Target, a DUF4178 domain-containing protein from Bacteroidota: MGLFDFFKKKEEEPSYDPTNLKLIDLREGFILDYDMQSWEVVKAFEYDWGNDYFTLELRLDNGTDSLHLAVDDNDGMELTLTKDVKVRHLDEDLPEYIVEHETAPKKLVYEGTVYYLDEESAGYCKEITAPDNAWQELINWDYYDKTEKKHLSVTQWGDREFECAVGRVAKEFEFSNIIPGKG

Starting minibinder: MLELSSRQLRRLLREDGGLSRRQAKQLLRRLREAEGRGIPVNLADAYNEFMREQREEQERRFEERRRRRRR

Computed backbone of the complex, before any changes:
């Protein structure tokens, strides 16, 4: 694939306006600037929360670090930028608590910050490029600190299969120079 | 009758109504769509109907998950 690749897949019309790219248009292979560095979108996921409420999550990679950028473009854009944290590093007993109580605690303390439960949601997630039968169910708990600037999420995929992330609310102006990928 | 901005209404729904961030955005979208069609809306009635729908949907999704886990 090196220098020349004149044998391309059949081009499809883009689902976005290439002259006005927004964060909701980000897909696998796209590049954008954040924190004075270039980041590649290495995976893109769509979440279905019911009642026609969908959100986008992008895994960003700059070669040495990874970030999750969650994009909620429902009645105003809201962004969350987070990093993975092991569930037991969040709370040693959290997996057992969730399995036993079938819910997460109302509060979590992590690195000196108190996070308050905002919402417990059952939803579905699919990698955007995956087939339509690849939707996977999940339960998600979103937490915010008192200022609503710090964010913590706990996602339960299977009984003891958890993904957790911690970070912050981000602003749209922190991201720039979106460049579409060709694959 | 006080006219609330979208930000003021979101704050009211969140703080007094106890809605999550997502729920507040969903209800605001419904209210904005009704306003755009010129349909009068009673906020308390809209809130109560919205909360009923939210409870029903979440109960359904959790029950479906429980049924699958029992297999």
């Amino acid at each position: 694939m090196g220098l020349f690749d004149f044998f391309k897949k059949k081009e499809e019309e883009p689902s976005y306006d290439p002259t006005n790219l927004k964060l909701i248009d980000l897909r696998e292979g796209f590049i954008l600037d954040y924190d004075m560095q270039s980041w590649e979108v290495v995976k893109a996921f769509e979440y279905d929360w019911g009642n026609d409420y969908f959100t986008l999550e992008l895994r960003l990679d700059n070669g040495t670090d990874s970030l999750h950028l969650a994009v909620d473009d429902n009645d105003g854009m809201e962004l969350t930028l987070t990093k993975d944290v092991k569930v037991r590093h969040l709370d040693e007993d959290l997996p057992e608590y969730i399995v036993e109580h079938e819910t997460a605690p109302k509060k979590l303390v992590y690195e000196g910050t108190v996070y308050y439960l905002d919402e417990e949601s059952a939803g579905y997630c699919k990698e955007i490029t995956a087939p339509d039968n690849a939707w996977q169910e999940l339960i998600n708990w979103d937490y915010y600190d008192k200022t609503e600037k710090k964010h913590l999420s706990v996602t339960q995929w299977g009984d003891r299969e958890f993904e957790c992330a911690v970070g912050r609310v981000a602003k749209e102006f922190e991201f720039s120079n979106i460049i579409p990928g060709k694959g | 009758m006080l006219e609330l901005s979208s930000r003021q209404l979101r704050r009211l729904l969140r703080e007094d109504g106890g809605l999550s961030r997502r729920q507040a955005k969903q209800l605001l979208r419904r209210l904005r769509e009704a306003e755009g069609r010129g349909i009068p809306v009673n906020l308390a009635d809209a809130y109560n109907e919205f909360m009923r729908e939210q409870r029903e949907e979440q109960e359904r999704r959790f029950e479906e998950r429980r049924r699958r886990r029992r297999r």

All structures and outcomes described here were predicted by computation, and none was measured in an experiment.

## Variant 1: R21A and R22Y

Two neighboring arginines in binder helix 2 were replaced. Arg21 had formed salt bridges with target Glu78 and Glu148 and contacted Asp118 and Tyr144, while Arg22 had lain against target Trp49 and Tyr53 and paired with Glu119.

The variant was predicted to bind far more weakly than the starting design, which remained the baseline. It could not be placed reliably on the target. Removing two positive charges from an acidic surface was a plausible cause, though the effects of the two mutations could not be separated.

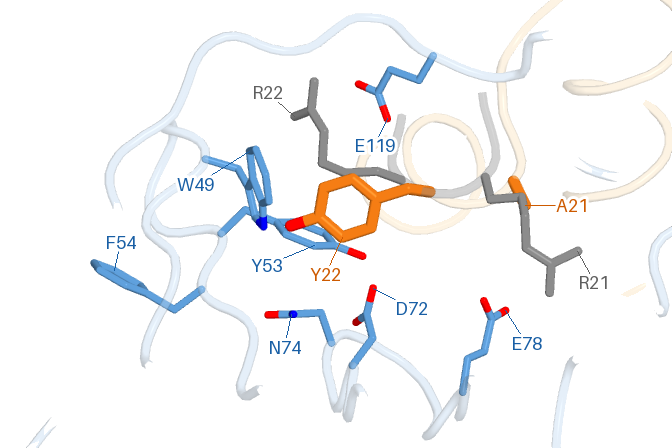
R21A and R22Y overlaid on the earlier pose, with old side chains in gray, new ones in orange and target residues, including Trp49, Tyr53, Glu78 and Glu119, in blue. The close-ups each come from a single predicted structure, whose polar contacts are dashed; the text counts only contacts that most of the models share.

## Variant 2: Q54F and F62W

In binder helix 3, Gln54 had only grazed target Asn51, and Phe62 had rested on target Glu120, Ala122 and Ile139.

The pair of mutations was computed to be favorable and became the baseline. Phe54 made only glancing contacts, while Trp62 lay against Glu120 and Ile139. Elsewhere, binder Lys25 gained packing against target Tyr53 and Asp72, and binder Arg29 bonded to the backbone of target Asp52, although Arg21 lost its hydrogen bond to target Tyr144. The larger ring at 62 may have seated the binder better, but neither mutation was tested alone.

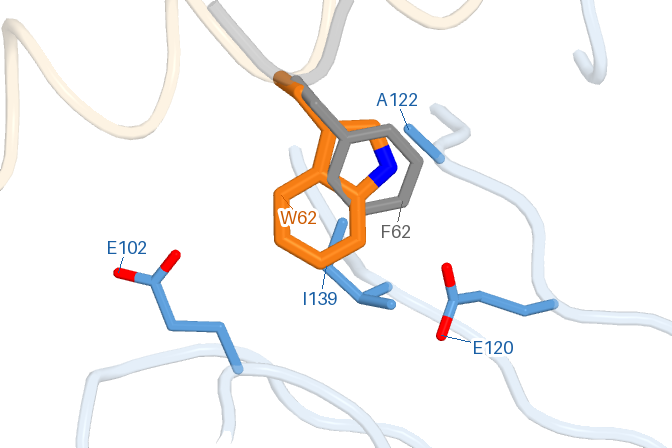
F62W beside target Glu120, Ala122 and Ile139.

## Variant 3: Q26M

Binder Gln26, in helix 2, had leaned on target Tyr53.

With methionine there, the design was predicted to bind more tightly, and the mutation was carried forward. Met26 reached both Trp49 and Tyr53 of the target, and binder Arg29 added a hydrogen bond to the backbone of target Asn51. A flexible, nonpolar side chain probably suited these two aromatic rings better than a polar amide did.

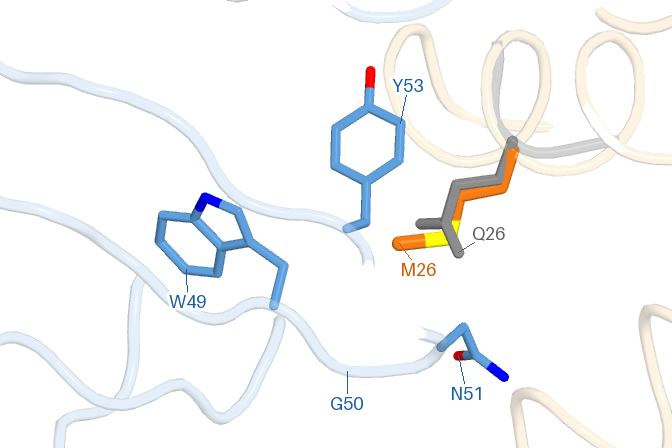
Q26M with target Trp49, Asn51 and Tyr53.

## Variant 4: R61Y

Arg61 in binder helix 3 had made a salt bridge with target Asp48, hydrogen-bonded to the backbones of Asp48 and Ala122, and packed against Ala122 and Tyr124.

The mutation was computed to be strongly unfavorable and was dropped. Tyr61 lay along target Ala122, Gly123 and Tyr124 but made none of the polar contacts. Binder Met26 also lost target Trp49, and binder Arg65 lost its salt bridge with target Glu137. Ring packing apparently could not replace the charge and hydrogen bonds of arginine here.

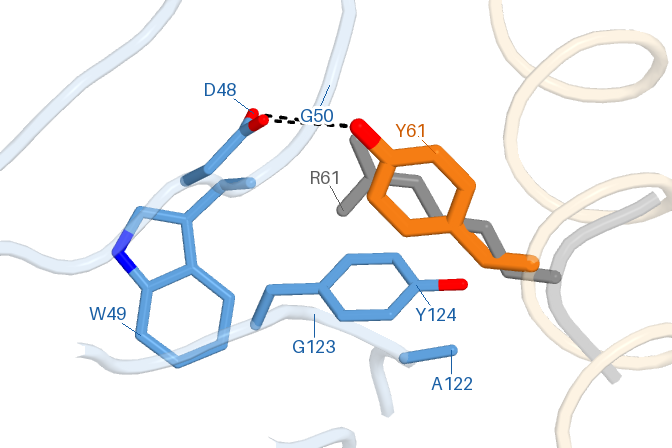
R61Y among target Asp48, Ala122, Gly123 and Tyr124.

## Variant 5: M26F

The baseline's Met26, in helix 2, had spanned target Trp49 and Tyr53.

The phenylalanine variant was predicted to bind more weakly, so methionine stayed. Phe26 touched target Asn51 and Tyr53 but no longer Trp49, and hydrogen bonds from binder Lys25 and Arg29 to the target backbone shifted or disappeared. Being nonpolar seemed insufficient, perhaps because a rigid ring could not follow the path of the methionine chain.

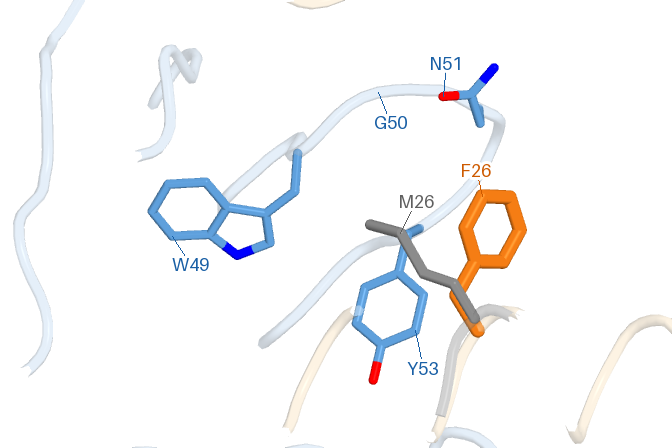
M26F near target Trp49, Asn51 and Tyr53.

## Variant 6: R21K and M26I

Both mutations fell in binder helix 2, where Arg21 had paired with target Glu78 and Glu148, and Met26 had contacted target Trp49 and Tyr53.

Together they were computed to be unfavorable, and neither was kept. Lys21 retained Glu78, the backbone hydrogen bond to target Asp118 and the packing against target Tyr144, but lost Glu148. Ile26 reached only Tyr53. The missing Trp49 contact echoed M26F and suggested that the shorter, branched side chain was costly, although the lysine may have contributed.

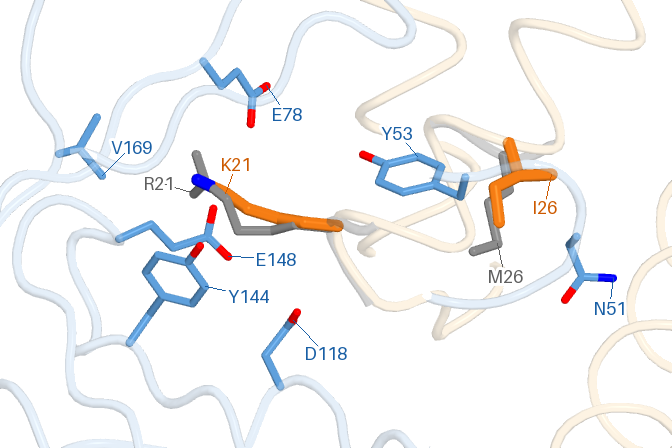
R21K and M26I with target Tyr53, Glu78, Asp118, Tyr144 and Glu148.

## Variant 7: R14F and R68L

Arg14 in binder helix 1 had formed salt bridges with target Asp118 and Glu148. Arg68 in helix 3 had just brushed target Glu137.

This variant was predicted to bind more weakly, leaving the baseline unchanged. Phe14 found no lasting partner, while Leu68 settled against Glu137. Salt bridges from binder Arg10 to target Glu78 and from binder Arg65 to Glu137 also vanished, with Arg10 turning to Asp118. Poorer charge pairing was the likely cost, though it could not be assigned to one mutation.

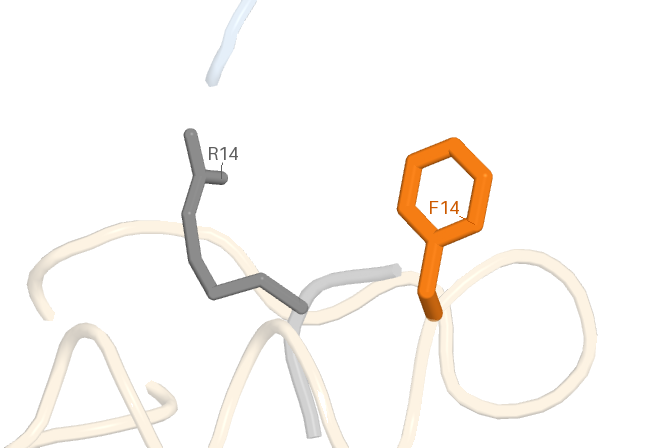
R14F with the old binder overlaid on the new pose and no target residue near enough to draw.

## Variant 8: K25R

Binder Lys25, in helix 2, had paired with target Asp72, hydrogen-bonded to the backbones of Asp72, Asn74 and Gly76, and touched Tyr53 and Glu78.

Arginine was computed to be favorable and entered the baseline. Arg25 formed salt bridges with both Asp72 and Glu78 and hydrogen-bonded to Tyr53 and the target backbone at Asp72, Asp75 and Gly76. Its broad guanidinium group probably served more partners around this acidic loop than the single amine of lysine could. The gain came even though binder Arg21 lost its salt bridge with target Glu148.

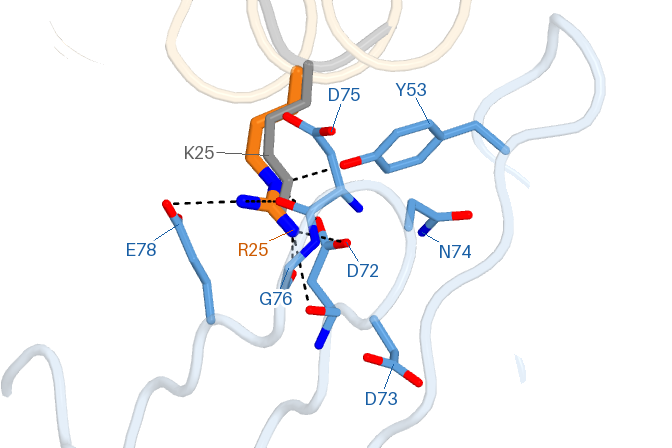
K25R beside target Tyr53, Glu78 and the stretch from Asp72 to Gly76.

## Variant 9: R21H and R69K

Arg21 in binder helix 2 had paired with target Glu78, rested on Tyr144 and bonded through its own backbone to Asp118. Binder Arg69, near the end of helix 3, had paired with target Asp159.

Predicted binding was about the same, and the baseline was retained. His21 gave up the salt bridge but kept the backbone bond and packed against Asp118 and Tyr144. Lys69 still paired with Asp159. A salt bridge at position 21 therefore appeared dispensable in this design when the other contacts survived.

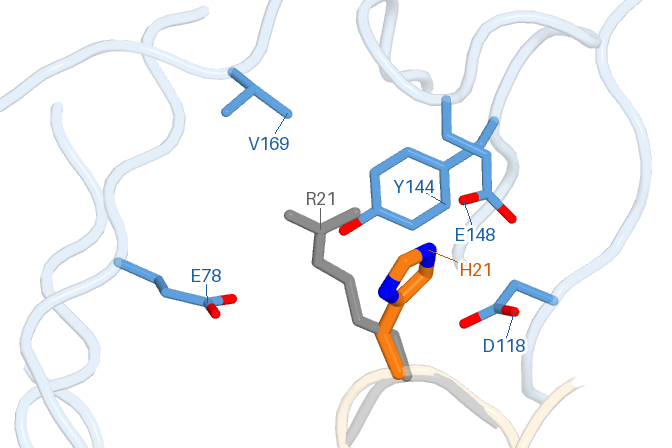
R21H among target Glu78, Asp118, Tyr144 and Glu148.

## Variant 10: R25W

From binder helix 2, Arg25 had engaged target Asp72, Glu78, Tyr53 and the backbone of the acidic loop.

The tryptophan variant was predicted to bind far more weakly and was discarded. Trp25 still packed against target Tyr53, Asp75 and Glu78 and made a hydrogen bond to Glu78, but the salt bridges and backbone bonds were gone. The site seemed to need a positive group able to donate several hydrogen bonds, which a neutral indole could not supply.

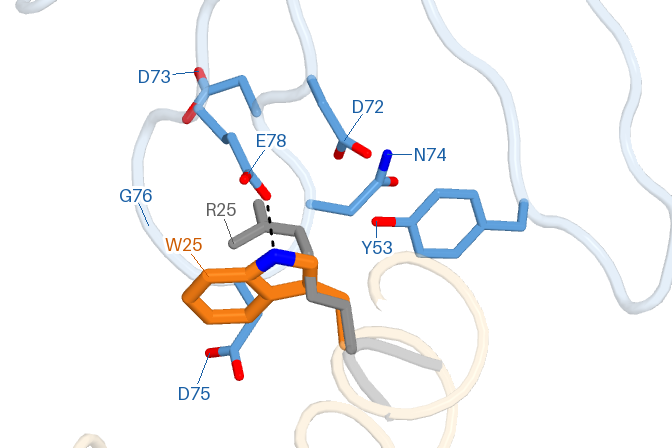
R25W with target Tyr53, Asp72, Asp75 and Glu78.

## Variant 11: R25H and R61Y

Binder Arg25 had tied helix 2 to target Asp72 and Glu78, and binder Arg61 had tied helix 3 to target Asp48 and Ala122.

The combination was computed to be strongly unfavorable and was not adopted. No dependable binding arrangement emerged, so new contacts could not be read. R61Y had already been very costly alone, which left the share of His25 unknown, although a short, mostly neutral histidine was unlikely to reproduce the arginine's network.

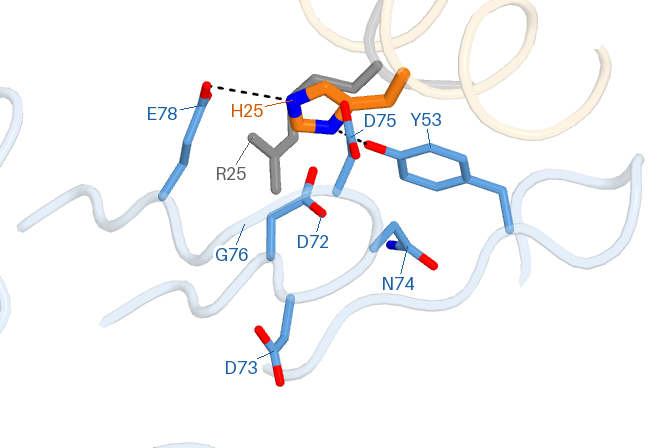
R25H near target Tyr53, Asp72, Gly76 and Glu78.

## Variant 12: R21H and E53S

Arg21 in binder helix 2 had contacted target Glu78, Asp118 and Tyr144, while Glu53 in binder helix 3 had scarcely reached target Asn51.

These mutations were computed to be roughly neutral and were not carried forward. His21 again held Asp118 and Tyr144, this time adding a hydrogen bond to target Glu148, and Ser53 bonded to Asn51. The new hydrogen bonds brought no clear benefit, possibly because they only replaced bonds to water or offset the lost salt bridge.

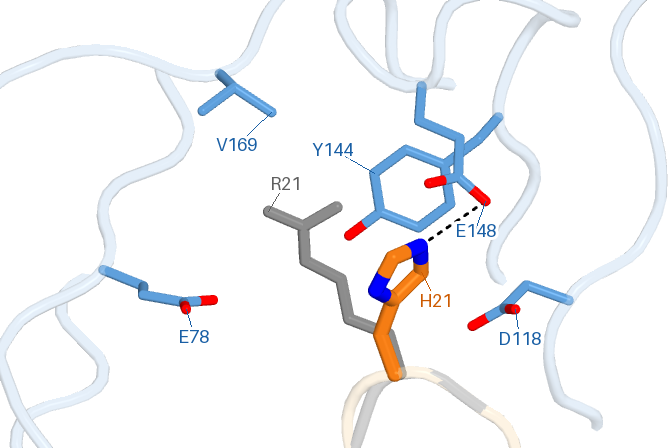
R21H beside target Asp118, Tyr144, Glu148 and Val169.

## Variant 13: R66L

Arg66 in binder helix 3 had made no persistent contact with the target.

Leucine left predicted binding essentially unchanged, and the baseline stood. Leu66 likewise had no stable partner, and no other contacts changed. This position probably lay outside the working interface, so its positive charge mattered little.

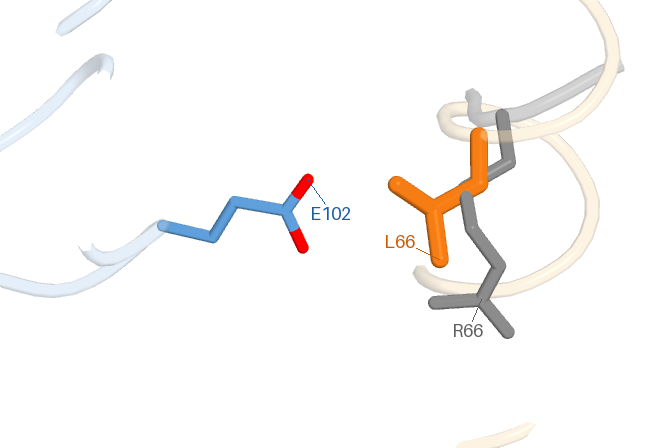
R66L with target Glu102.

## Variant 14: R65Y and R68P

In binder helix 3, Arg65 and Arg68 had both paired with target Glu137. Arg65 had also touched target Ile139 and bonded to the backbone of Trp157.

The variant was predicted to bind about as tightly as the baseline, which was kept. Tyr65 spread across target Glu137, Leu138, Ile139, Gln156 and Gly158, bonding to the Gly158 backbone. Pro68 had no lasting contact, and binder Arg69 lost its salt bridge with target Asp159. The wider aromatic packing may have balanced the lost charge pairs, and proline may have been tolerated because it sat near the end of the helix.

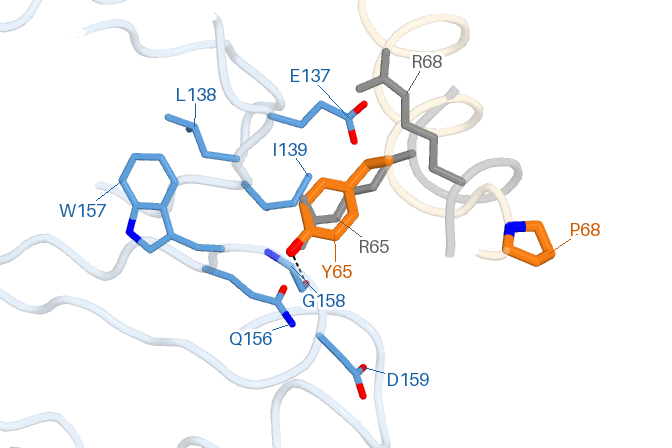
R65Y and R68P with target Glu137, Ile139, Gln156, Gly158 and Asp159.

## Variant 15: L28Y and Q58K

Leu28 in binder helix 2 had made only marginal contact with target Asp75. Gln58 in helix 3 had lain against target Ser121 and Ala122 and hydrogen-bonded to the Ala122 backbone.

The pair was computed to be highly unfavorable and was set aside. Tyr28 packed against Asp75, and Lys58 left the glutamine's partners for a salt bridge with target Glu120. Other salt bridges appeared, but binder Arg25, Arg29 and Arg32 each lost a contact with target Asp72 or Asn74. The added charge pairs may not have compensated for a disturbed fit along the target backbone, and either mutation could have been responsible.

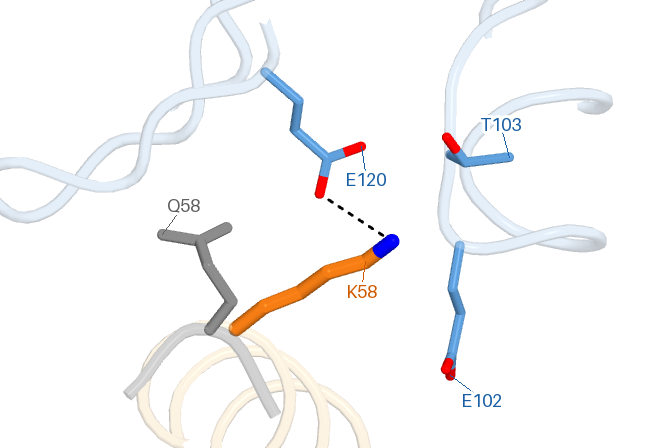
Q58K near target Glu102, Thr103 and Glu120, with the old binder overlaid on the new pose.

## Variant 16: R22E and E64Y

Arg22 in binder helix 2 had packed against target Trp49 and Tyr53, paired with Glu119 and Asp142, and bonded to Ser121. Binder Glu64, in helix 3, had hydrogen-bonded to target Tyr124.

This variant was predicted to bind much more weakly and was dropped. Its position on the target could not be determined with confidence. Placing a negative charge beside Glu119 and Asp142 probably turned attraction into repulsion, although a cost from Tyr64 could not be excluded.

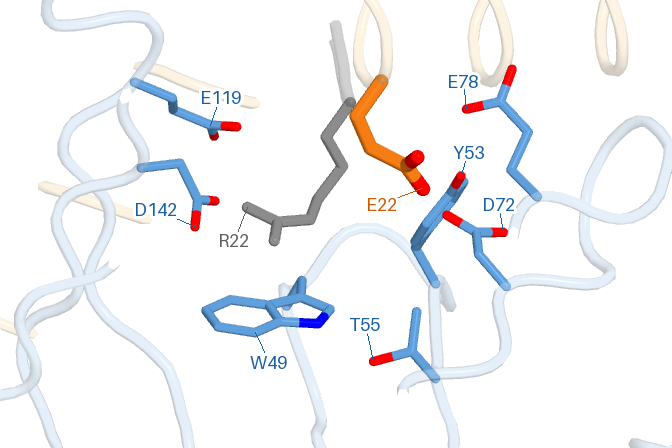
R22E overlaid on the earlier pose, among target Trp49, Tyr53, Glu119 and Asp142.

## Variant 17: R10Y and R21Y

Binder Arg10 in helix 1 and Arg21 in helix 2 had both formed salt bridges with target Glu78, and Arg21 had also rested on target Tyr144.

The two tyrosines were computed to be strongly unfavorable, and the baseline held. Tyr10 had no steady partner. Tyr21 touched Glu78 and kept the backbone bond to target Asp118 but lost Tyr144. Since histidine had been tolerated at 21, the cost more likely came from removing both salt bridges together, or from losing the Tyr144 packing, than from the charge at 21 alone.

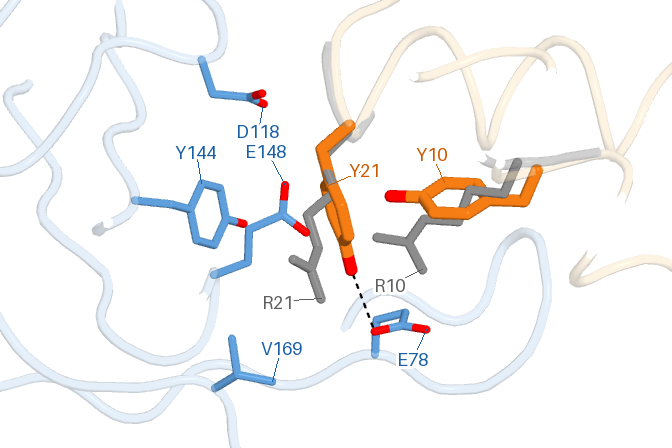
R10Y and R21Y with target Glu78, Asp118, Tyr144 and Glu148.

## What the predictions favor

The best design was variant 8, which carried Q54F, F62W, Q26M and K25R and was predicted to bind far more tightly than the start, with a confidently modelled interface.

Final sequence: MLELSSRQLRRLLREDGGLSRRQARMLLRRLREAEGRGIPVNLADAYNEFMREFREEQERRWEERRRRRRR

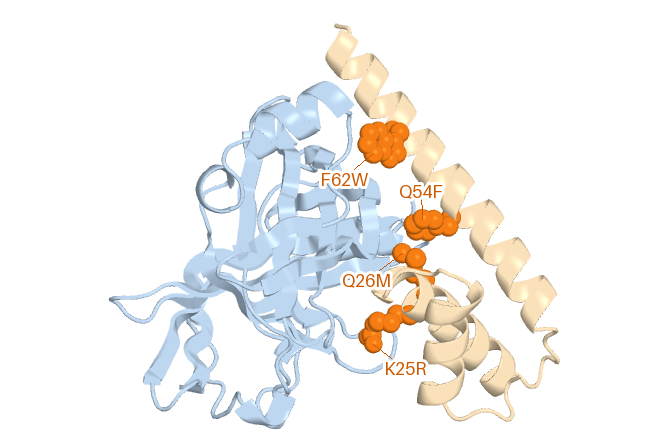
The whole final complex, with the target in pale blue, the binder in pale orange and side chains that differ from the start as orange spheres.

The predictions favored a binder that met this acidic target with positive side chains, especially ones that also hydrogen-bonded to its backbone. The clearest cases were binder Arg25, at target Asp72 through Glu78, and binder Arg61, at target Asp48 and Ala122. Position 26 did best with a flexible methionine reaching both target Trp49 and Tyr53. Evidence from paired mutations also supported keeping binder Arg10, Arg14, Arg22, Leu28 and Gln58, and taking Trp62 together with Phe54.

There was more freedom at binder position 66 and, in the combinations tried, at 53, 65, 68 and 69, while position 21 accepted a histidine that preserved contact with target Asp118 and Tyr144. The predictions argued against aromatic residues at 25 or 61, rigid or branched ones at 26 and, less directly, a negative charge at 22 or the loss of both arginines at 10 and 21.